Designing an antibody against ribonuclease VapC

The target is bacterial ribonuclease VapC: MTLLDTHVILWWQAVDDRLSARARREIERAERILISPVSLWEIVLLVDKGRVRLDRDIFVWTQDFLAGERVELAELTPTAAVAAGLLPGLGFVGDPADAMLYATARERGVPLISKDTRIRSFAAARRDLRAIW

The starting antibody Fv, numbered sequentially along each chain, is: VH: EVQLQESGPSLVKPSQTLSLTCSVTGDSITKDGWSWIRKFPGNKLEYMGYIYYNGKTHYHPSLKSRISITRDTSKNQYYLQLNSVTTEDTATYYCARTLYDYWGQGTSVTVSS VL: DIVLTQSPATLSVTPGDSVSLSCRASQSVVGSLHWYQQKSHESPRLLIKYALTRESGIPSRFSGSGSGTDFTLSINSVETEDFGMYFCQQGYTSPYTFGGGTKLEIK

Nothing here has been measured: all structures and binding outcomes are computed predictions.

Relative to the starting design, would heavy-chain L99Y with light-chain G91A be expected to raise or lower binding? Lower it sharply, most likely. Heavy-chain L99 in CDR-H3 rests against target D57, and light-chain G91 in CDR-L3 grazes target D57, F59 and V60. The variant cannot be placed reliably, perhaps because the larger side chains crowd this spot. The starting design remains the parent sequence, the best so far.

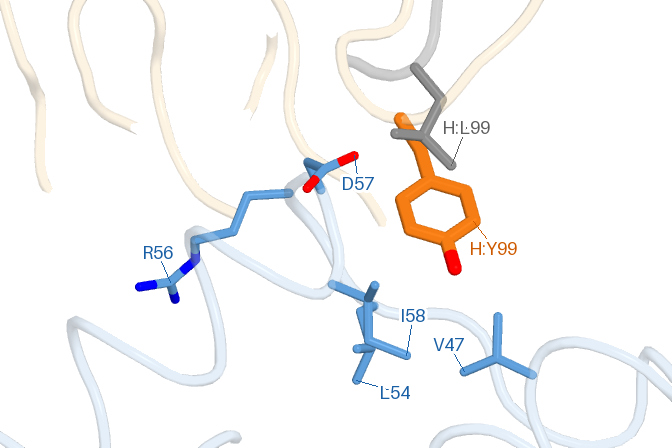
Heavy-chain L99Y near target R56, D57 and I58, with the old side chain gray, the new one orange and target residues blue. The close-ups each come from a single predicted structure, whose polar contacts are dashed; a bond that most other predictions lack is treated as absent in the text.

Is the light-chain S32N/Y92R variant a weaker or stronger partner for the target? Much weaker, the prediction suggests. Light-chain S32 in CDR-L1 hydrogen-bonds to target D57, and both original residues lie against target F59. No dependable binding pose emerges, so neither change can be singled out, and both are dropped.

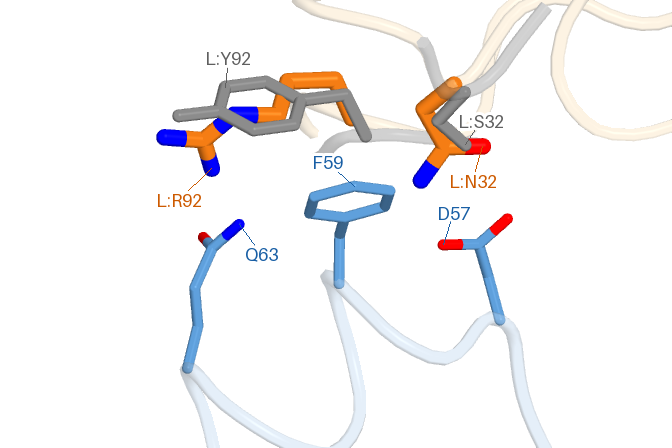
Light-chain S32N/Y92R, laid onto the parent's pose, near target D57, F59 and Q63.

Does heavy-chain Y52V/N54Q leave affinity intact? Predicted affinity actually increases. In CDR-H2, valine keeps the tyrosine's packing against target D55 and R56 but gives up its hydrogen bond to target D64. Where asparagine only brushed the target, the longer glutamine bonds to the backbone of Q13 and touches V15. That reach may help, though the changes are not tested apart. Both enter the parent sequence.

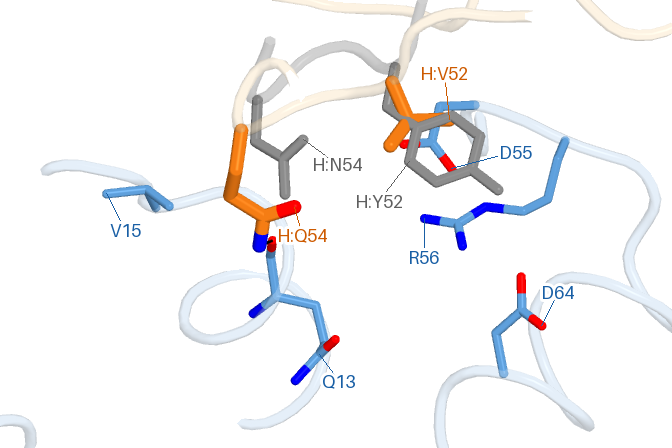
Heavy-chain Y52V/N54Q with target Q13, V15, D55, R56 and D64.

Against this new parent, would light-chain Y50R/Y96N be expected to raise or lower binding? Neither; it would likely stay about the same. In CDR-L2, arginine trades the tyrosine's contacts with target D57, I58 and F59 for a salt bridge to target D48. In CDR-L3, asparagine loses hold of target D57 and V60. The new charge pairing may offset the losses, and the parent stands.

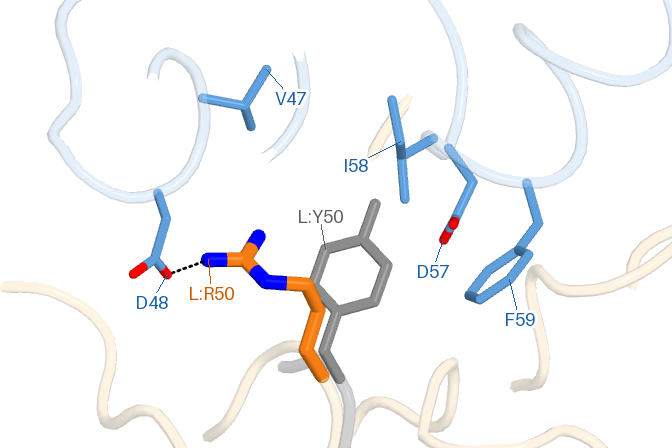
Light-chain Y50R near target D48, D57, I58 and F59.

Is the variant with heavy-chain Y50H and light-chain Y92R a weaker or stronger partner? Weaker, according to the prediction. The smaller histidine hardly reaches target R56, which the tyrosine leaned on. Arginine gives up the packing on target F59 and the backbone hydrogen bond to target Q63, while light-chain Y96 slips off target D57. Thinner contact plausibly explains the drop, and neither change stays.

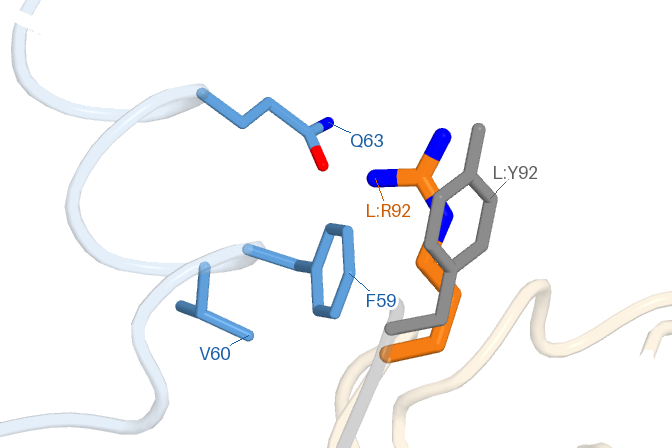
Light-chain Y92R beside target F59, V60 and Q63.

Does heavy-chain T98S/L99V leave affinity intact? It goes further: computed affinity rises. Serine still sits against target D55 and adds a hydrogen bond to the backbone of target R56, while valine only skims R56 and D57. Heavy-chain Y50 also loses its packing on R56. Smaller CDR-H3 side chains may fit the target's loop more easily, and the pair joins the parent sequence.

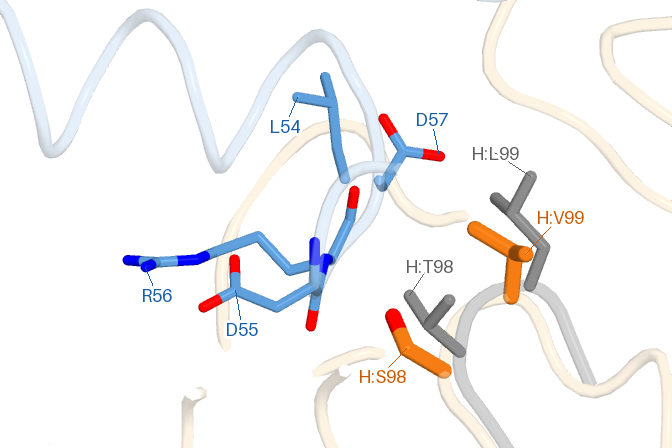
Heavy-chain T98S/L99V along target L54, D55, R56 and D57.

Would heavy-chain R97Y with light-chain S32K be expected to raise or lower binding? Lower it greatly, most likely. Heavy-chain R97 lies against target R53 despite their like charges, and light-chain S32 bonds to target D57. Removing a repulsion and offering lysine to an aspartate looks attractive, yet the variant finds no convincing pose, leaving the cause unclear. The parent is kept.

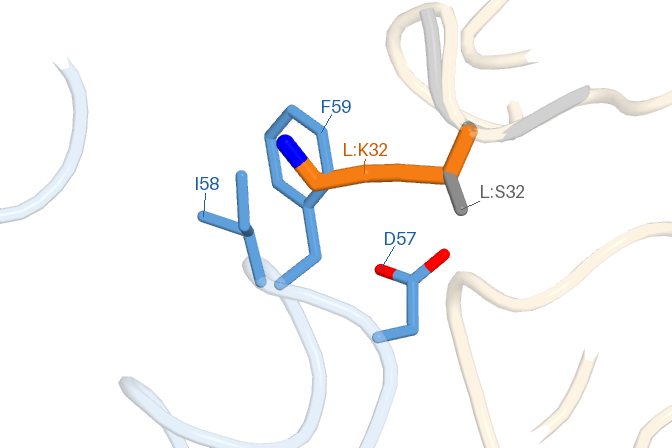
Light-chain S32K, laid onto the parent's pose, near target D57, I58 and F59.

Is the heavy-chain Y53I variant a weaker or stronger partner? Stronger, as modelled. Isoleucine preserves the packing on target A14 and D55 and the backbone hydrogen bond to D55, losing the tyrosine's bond to target W61. No new contact explains the gain, though a compact nonpolar side chain may simply fit better here. This change is carried forward.

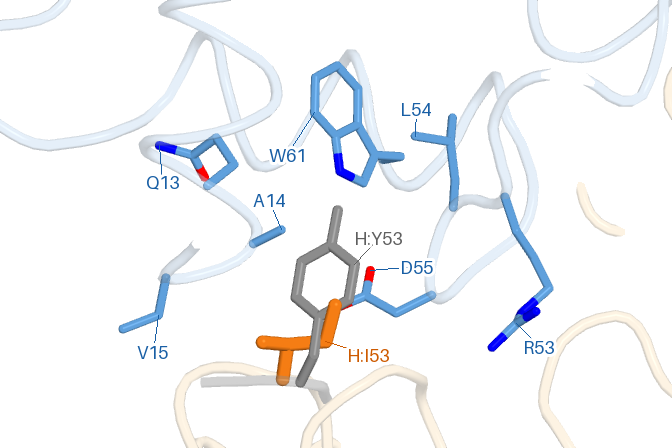
Heavy-chain Y53I among target A14, L54, D55 and W61.

Does light-chain G31L/P95T leave affinity intact? Predicted affinity in fact improves. Position 31 in CDR-L1 only grazes target F59 as either glycine or leucine, and position 95 in CDR-L3 makes no lasting target contact before or after. The contacts do not account for the result, although replacing glycine and proline can alter loop shape. Both changes join the parent sequence.

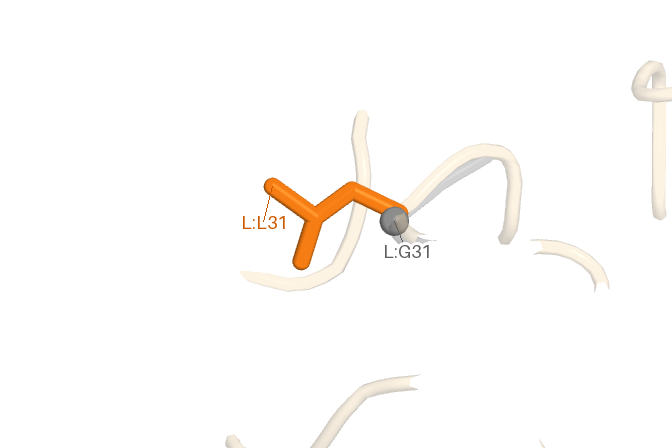
Light-chain G31L, with no target residue close enough to be drawn.

Would heavy-chain G33N/R97K be expected to raise or lower binding? Lower it steeply, most likely. In CDR-H1, asparagine presses against target D55 and bonds to its backbone, where glycine scarcely touched. Lysine keeps the like charge near target R53 without arginine's packing. Heavy-chain D27 loses its salt bridge to R53, and heavy-chain V52 comes away from D55. These losses may outweigh the new bond, and the pair is discarded.

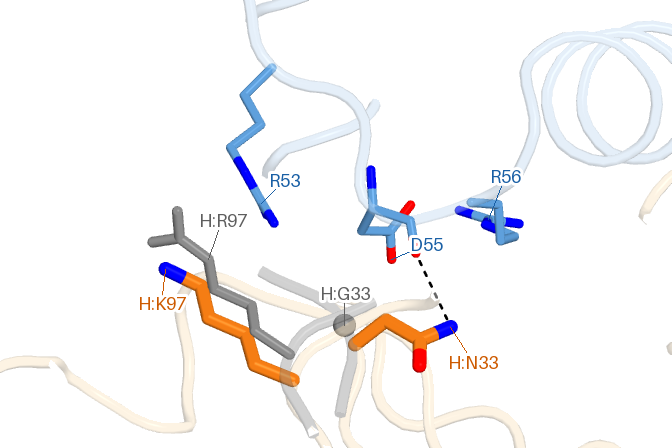
Heavy-chain G33N/R97K with target R53, D55 and R56.

Is the light-chain S32M/Y96G variant a weaker or stronger partner? Weaker, the modelling indicates. Methionine still meets target F59 but loses serine's hydrogen bond to target D57, and glycine removes the tyrosine's hold on D57. Light-chain Y50 picks up a bond to D57, but both it and light-chain V30 stop packing on F59. The grip on this patch seems to loosen, and the parent stands.

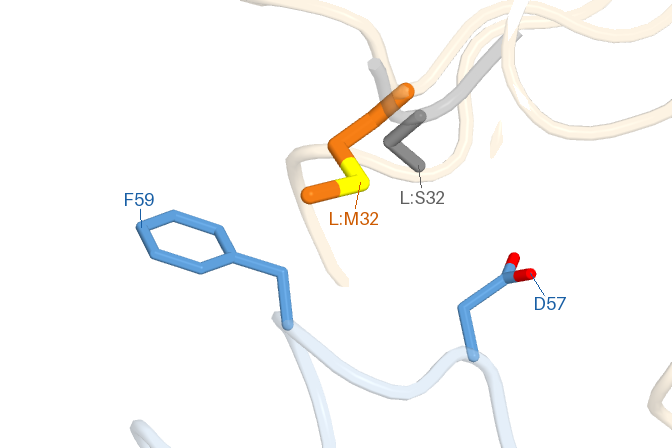
Light-chain S32M beside target D57 and F59.

Does heavy-chain Q54Y/R97D leave affinity intact? No, predicted affinity drops. Tyrosine spreads over target Q13, A14 and V15 and bonds to their backbone, extending glutamine's contact. Aspartate could in principle pair with target R53, but this short side chain makes no sustained contact. Losing arginine's packing may be the cost, though this round cannot separate the changes. Neither is kept.

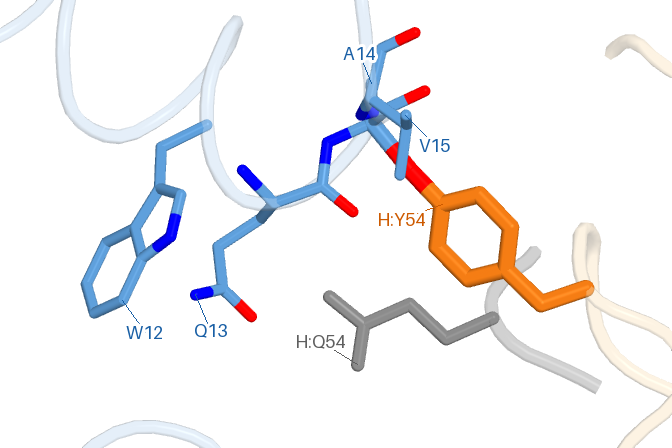
Heavy-chain Q54Y next to target W12, Q13, A14 and V15.

Would heavy-chain I53T/S98Y be expected to raise or lower binding? Lower it, most likely. Threonine adds a hydrogen bond to target D55 but leaves target A14. Tyrosine stretches along target L54 to D57, while heavy-chain D32 replaces heavy-chain R97 in packing against target R53. The added contact may not repay the lost nonpolar packing or the extra bulk, and the parent stays.

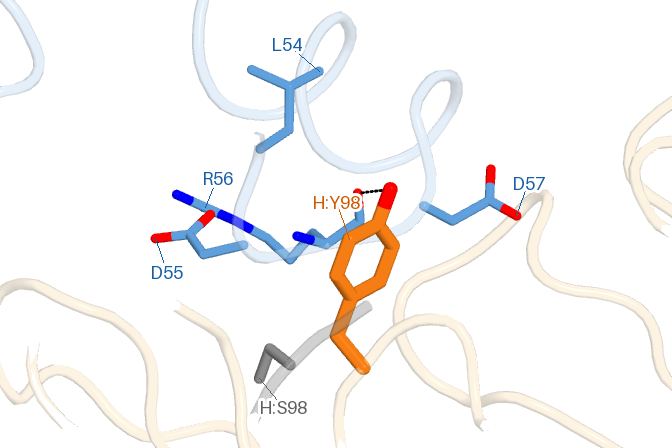
Heavy-chain S98Y along target L54, D55, R56 and D57.

Is the heavy-chain G33R variant a weaker or stronger partner? Far weaker, by prediction. Arginine lies against target D55 and bonds to its backbone, but forms no salt bridge. As with asparagine here, heavy-chain V52 loses its packing on D55. This lone change suggests that the site has little room for a side chain, so glycine stays.

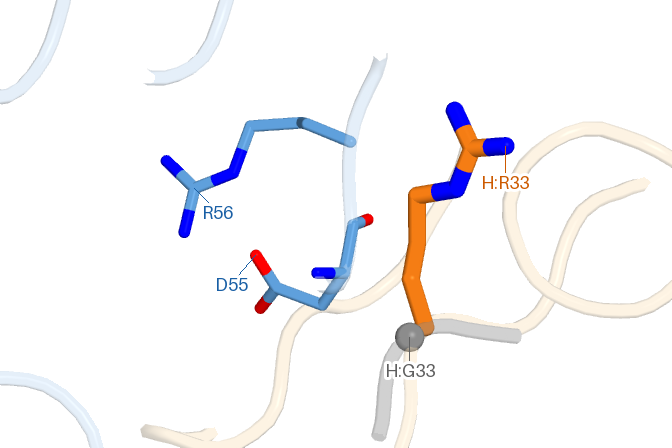
Heavy-chain G33R beside target D55 and R56.

Does heavy-chain T30A leave affinity intact? Yes, predicted affinity is essentially unchanged. Neither threonine nor alanine at this CDR-H1 position engages the target steadily, so the hydroxyl is probably dispensable. With nothing gained, the parent is retained.

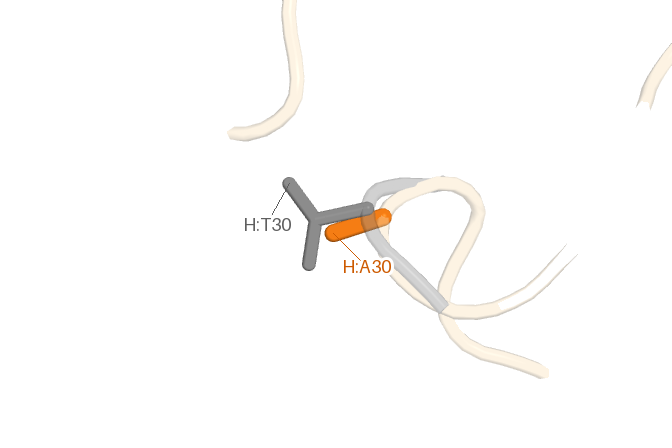
Heavy-chain T30A, with no target residue close enough to be drawn.

Would heavy-chain Y100I with light-chain Y96H be expected to raise or lower binding? Lower it, most likely. Heavy-chain position 100 has no regular target contact with either residue. Histidine only brushes target D57, losing the tyrosine's packing and its bond to that residue's backbone. This may matter, but the earlier pair containing Y96N was tolerated, and Y100I could act indirectly. Both changes are dropped.

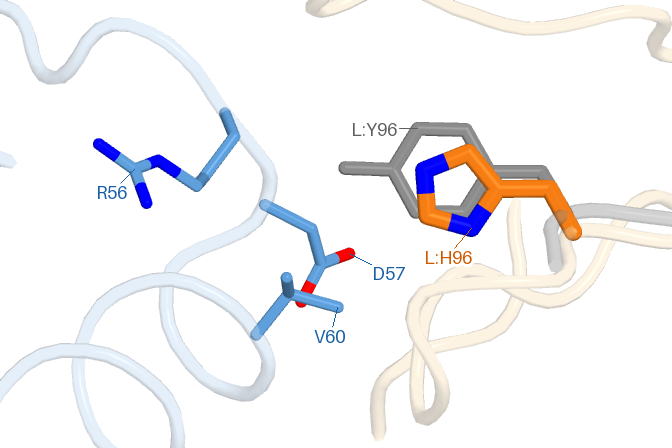
Light-chain Y96H near target R56, D57 and V60.

Is the heavy-chain I53D/S98V variant a weaker or stronger partner? Weaker, the computation suggests. Aspartate keeps the backbone bond to target D55 but replaces nonpolar packing with a probably repulsive negative charge, and valine hardly touches D55. Heavy-chain Y100 gains a bond to target D57, but heavy-chain Q54 loses its bond to target Q13, and heavy-chain K56 comes near the like-charged target R56. The parent stands.

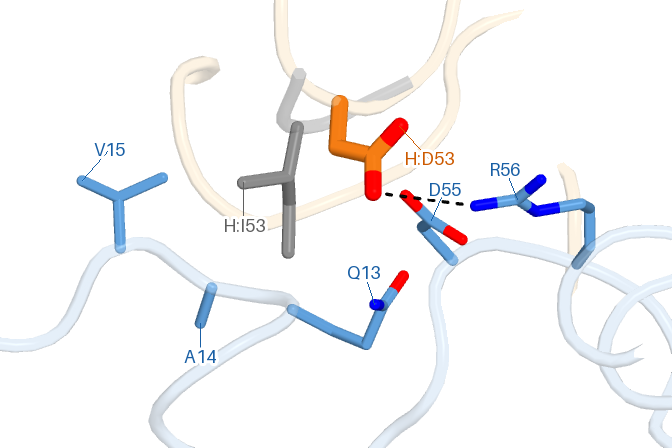
Heavy-chain I53D near target Q13, A14, V15, D55 and R56.

The best design carries heavy-chain Y52V/Y53I/N54Q/T98S/L99V and light-chain G31L/P95T, and is predicted to bind far better than the start, with a confidently modelled interface. Its sequence is: VH: EVQLQESGPSLVKPSQTLSLTCSVTGDSITKDGWSWIRKFPGNKLEYMGYIVIQGKTHYHPSLKSRISITRDTSKNQYYLQLNSVTTEDTATYYCARSVYDYWGQGTSVTVSS VL: DIVLTQSPATLSVTPGDSVSLSCRASQSVVLSLHWYQQKSHESPRLLIKYALTRESGIPSRFSGSGSGTDFTLSINSVETEDFGMYFCQQGYTSTYTFGGGTKLEIK

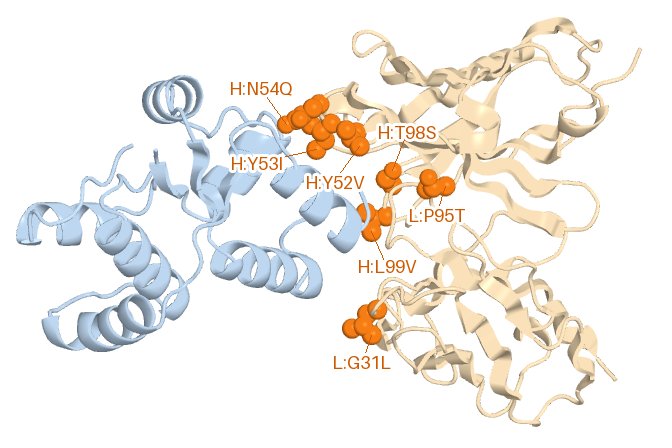
The final complex, with the target pale blue, the binder pale orange and side chains that differ from the start as orange spheres.

The predictions favor a binder that closely fits the target's R53 to D57 loop and the helix after it. On the heavy chain, acidic D27 and D32 pair with target R53, and R97 packs against it; every variant replacing that arginine fares worse, though always with a second change. Around target D55, the preference is for compact residues: glycine at heavy-chain 33, nonpolar V52 and I53, and small S98 and V99. Polar heavy-chain Q54 reaches the backbone of target Q13.

On the light chain, the favored designs offer target D57 hydrogen bonds from S32, H34 and Y96, and cover target F59 with V30 and the aromatic Y50 and Y92. An arginine at light-chain 50, reaching target D48, may be an alternative. Light-chain L31 and T95 are favored as a pair, for reasons the contacts do not show.

The predictions argue most directly against a large side chain at heavy-chain 33. From paired changes, they also discourage tyrosine at heavy-chain 98 or 99, threonine or aspartate at heavy-chain 53, larger residues at light-chain 32 and arginine at light-chain 92. Extra contacts or an opposite charge do not by themselves ensure better predicted binding to this target.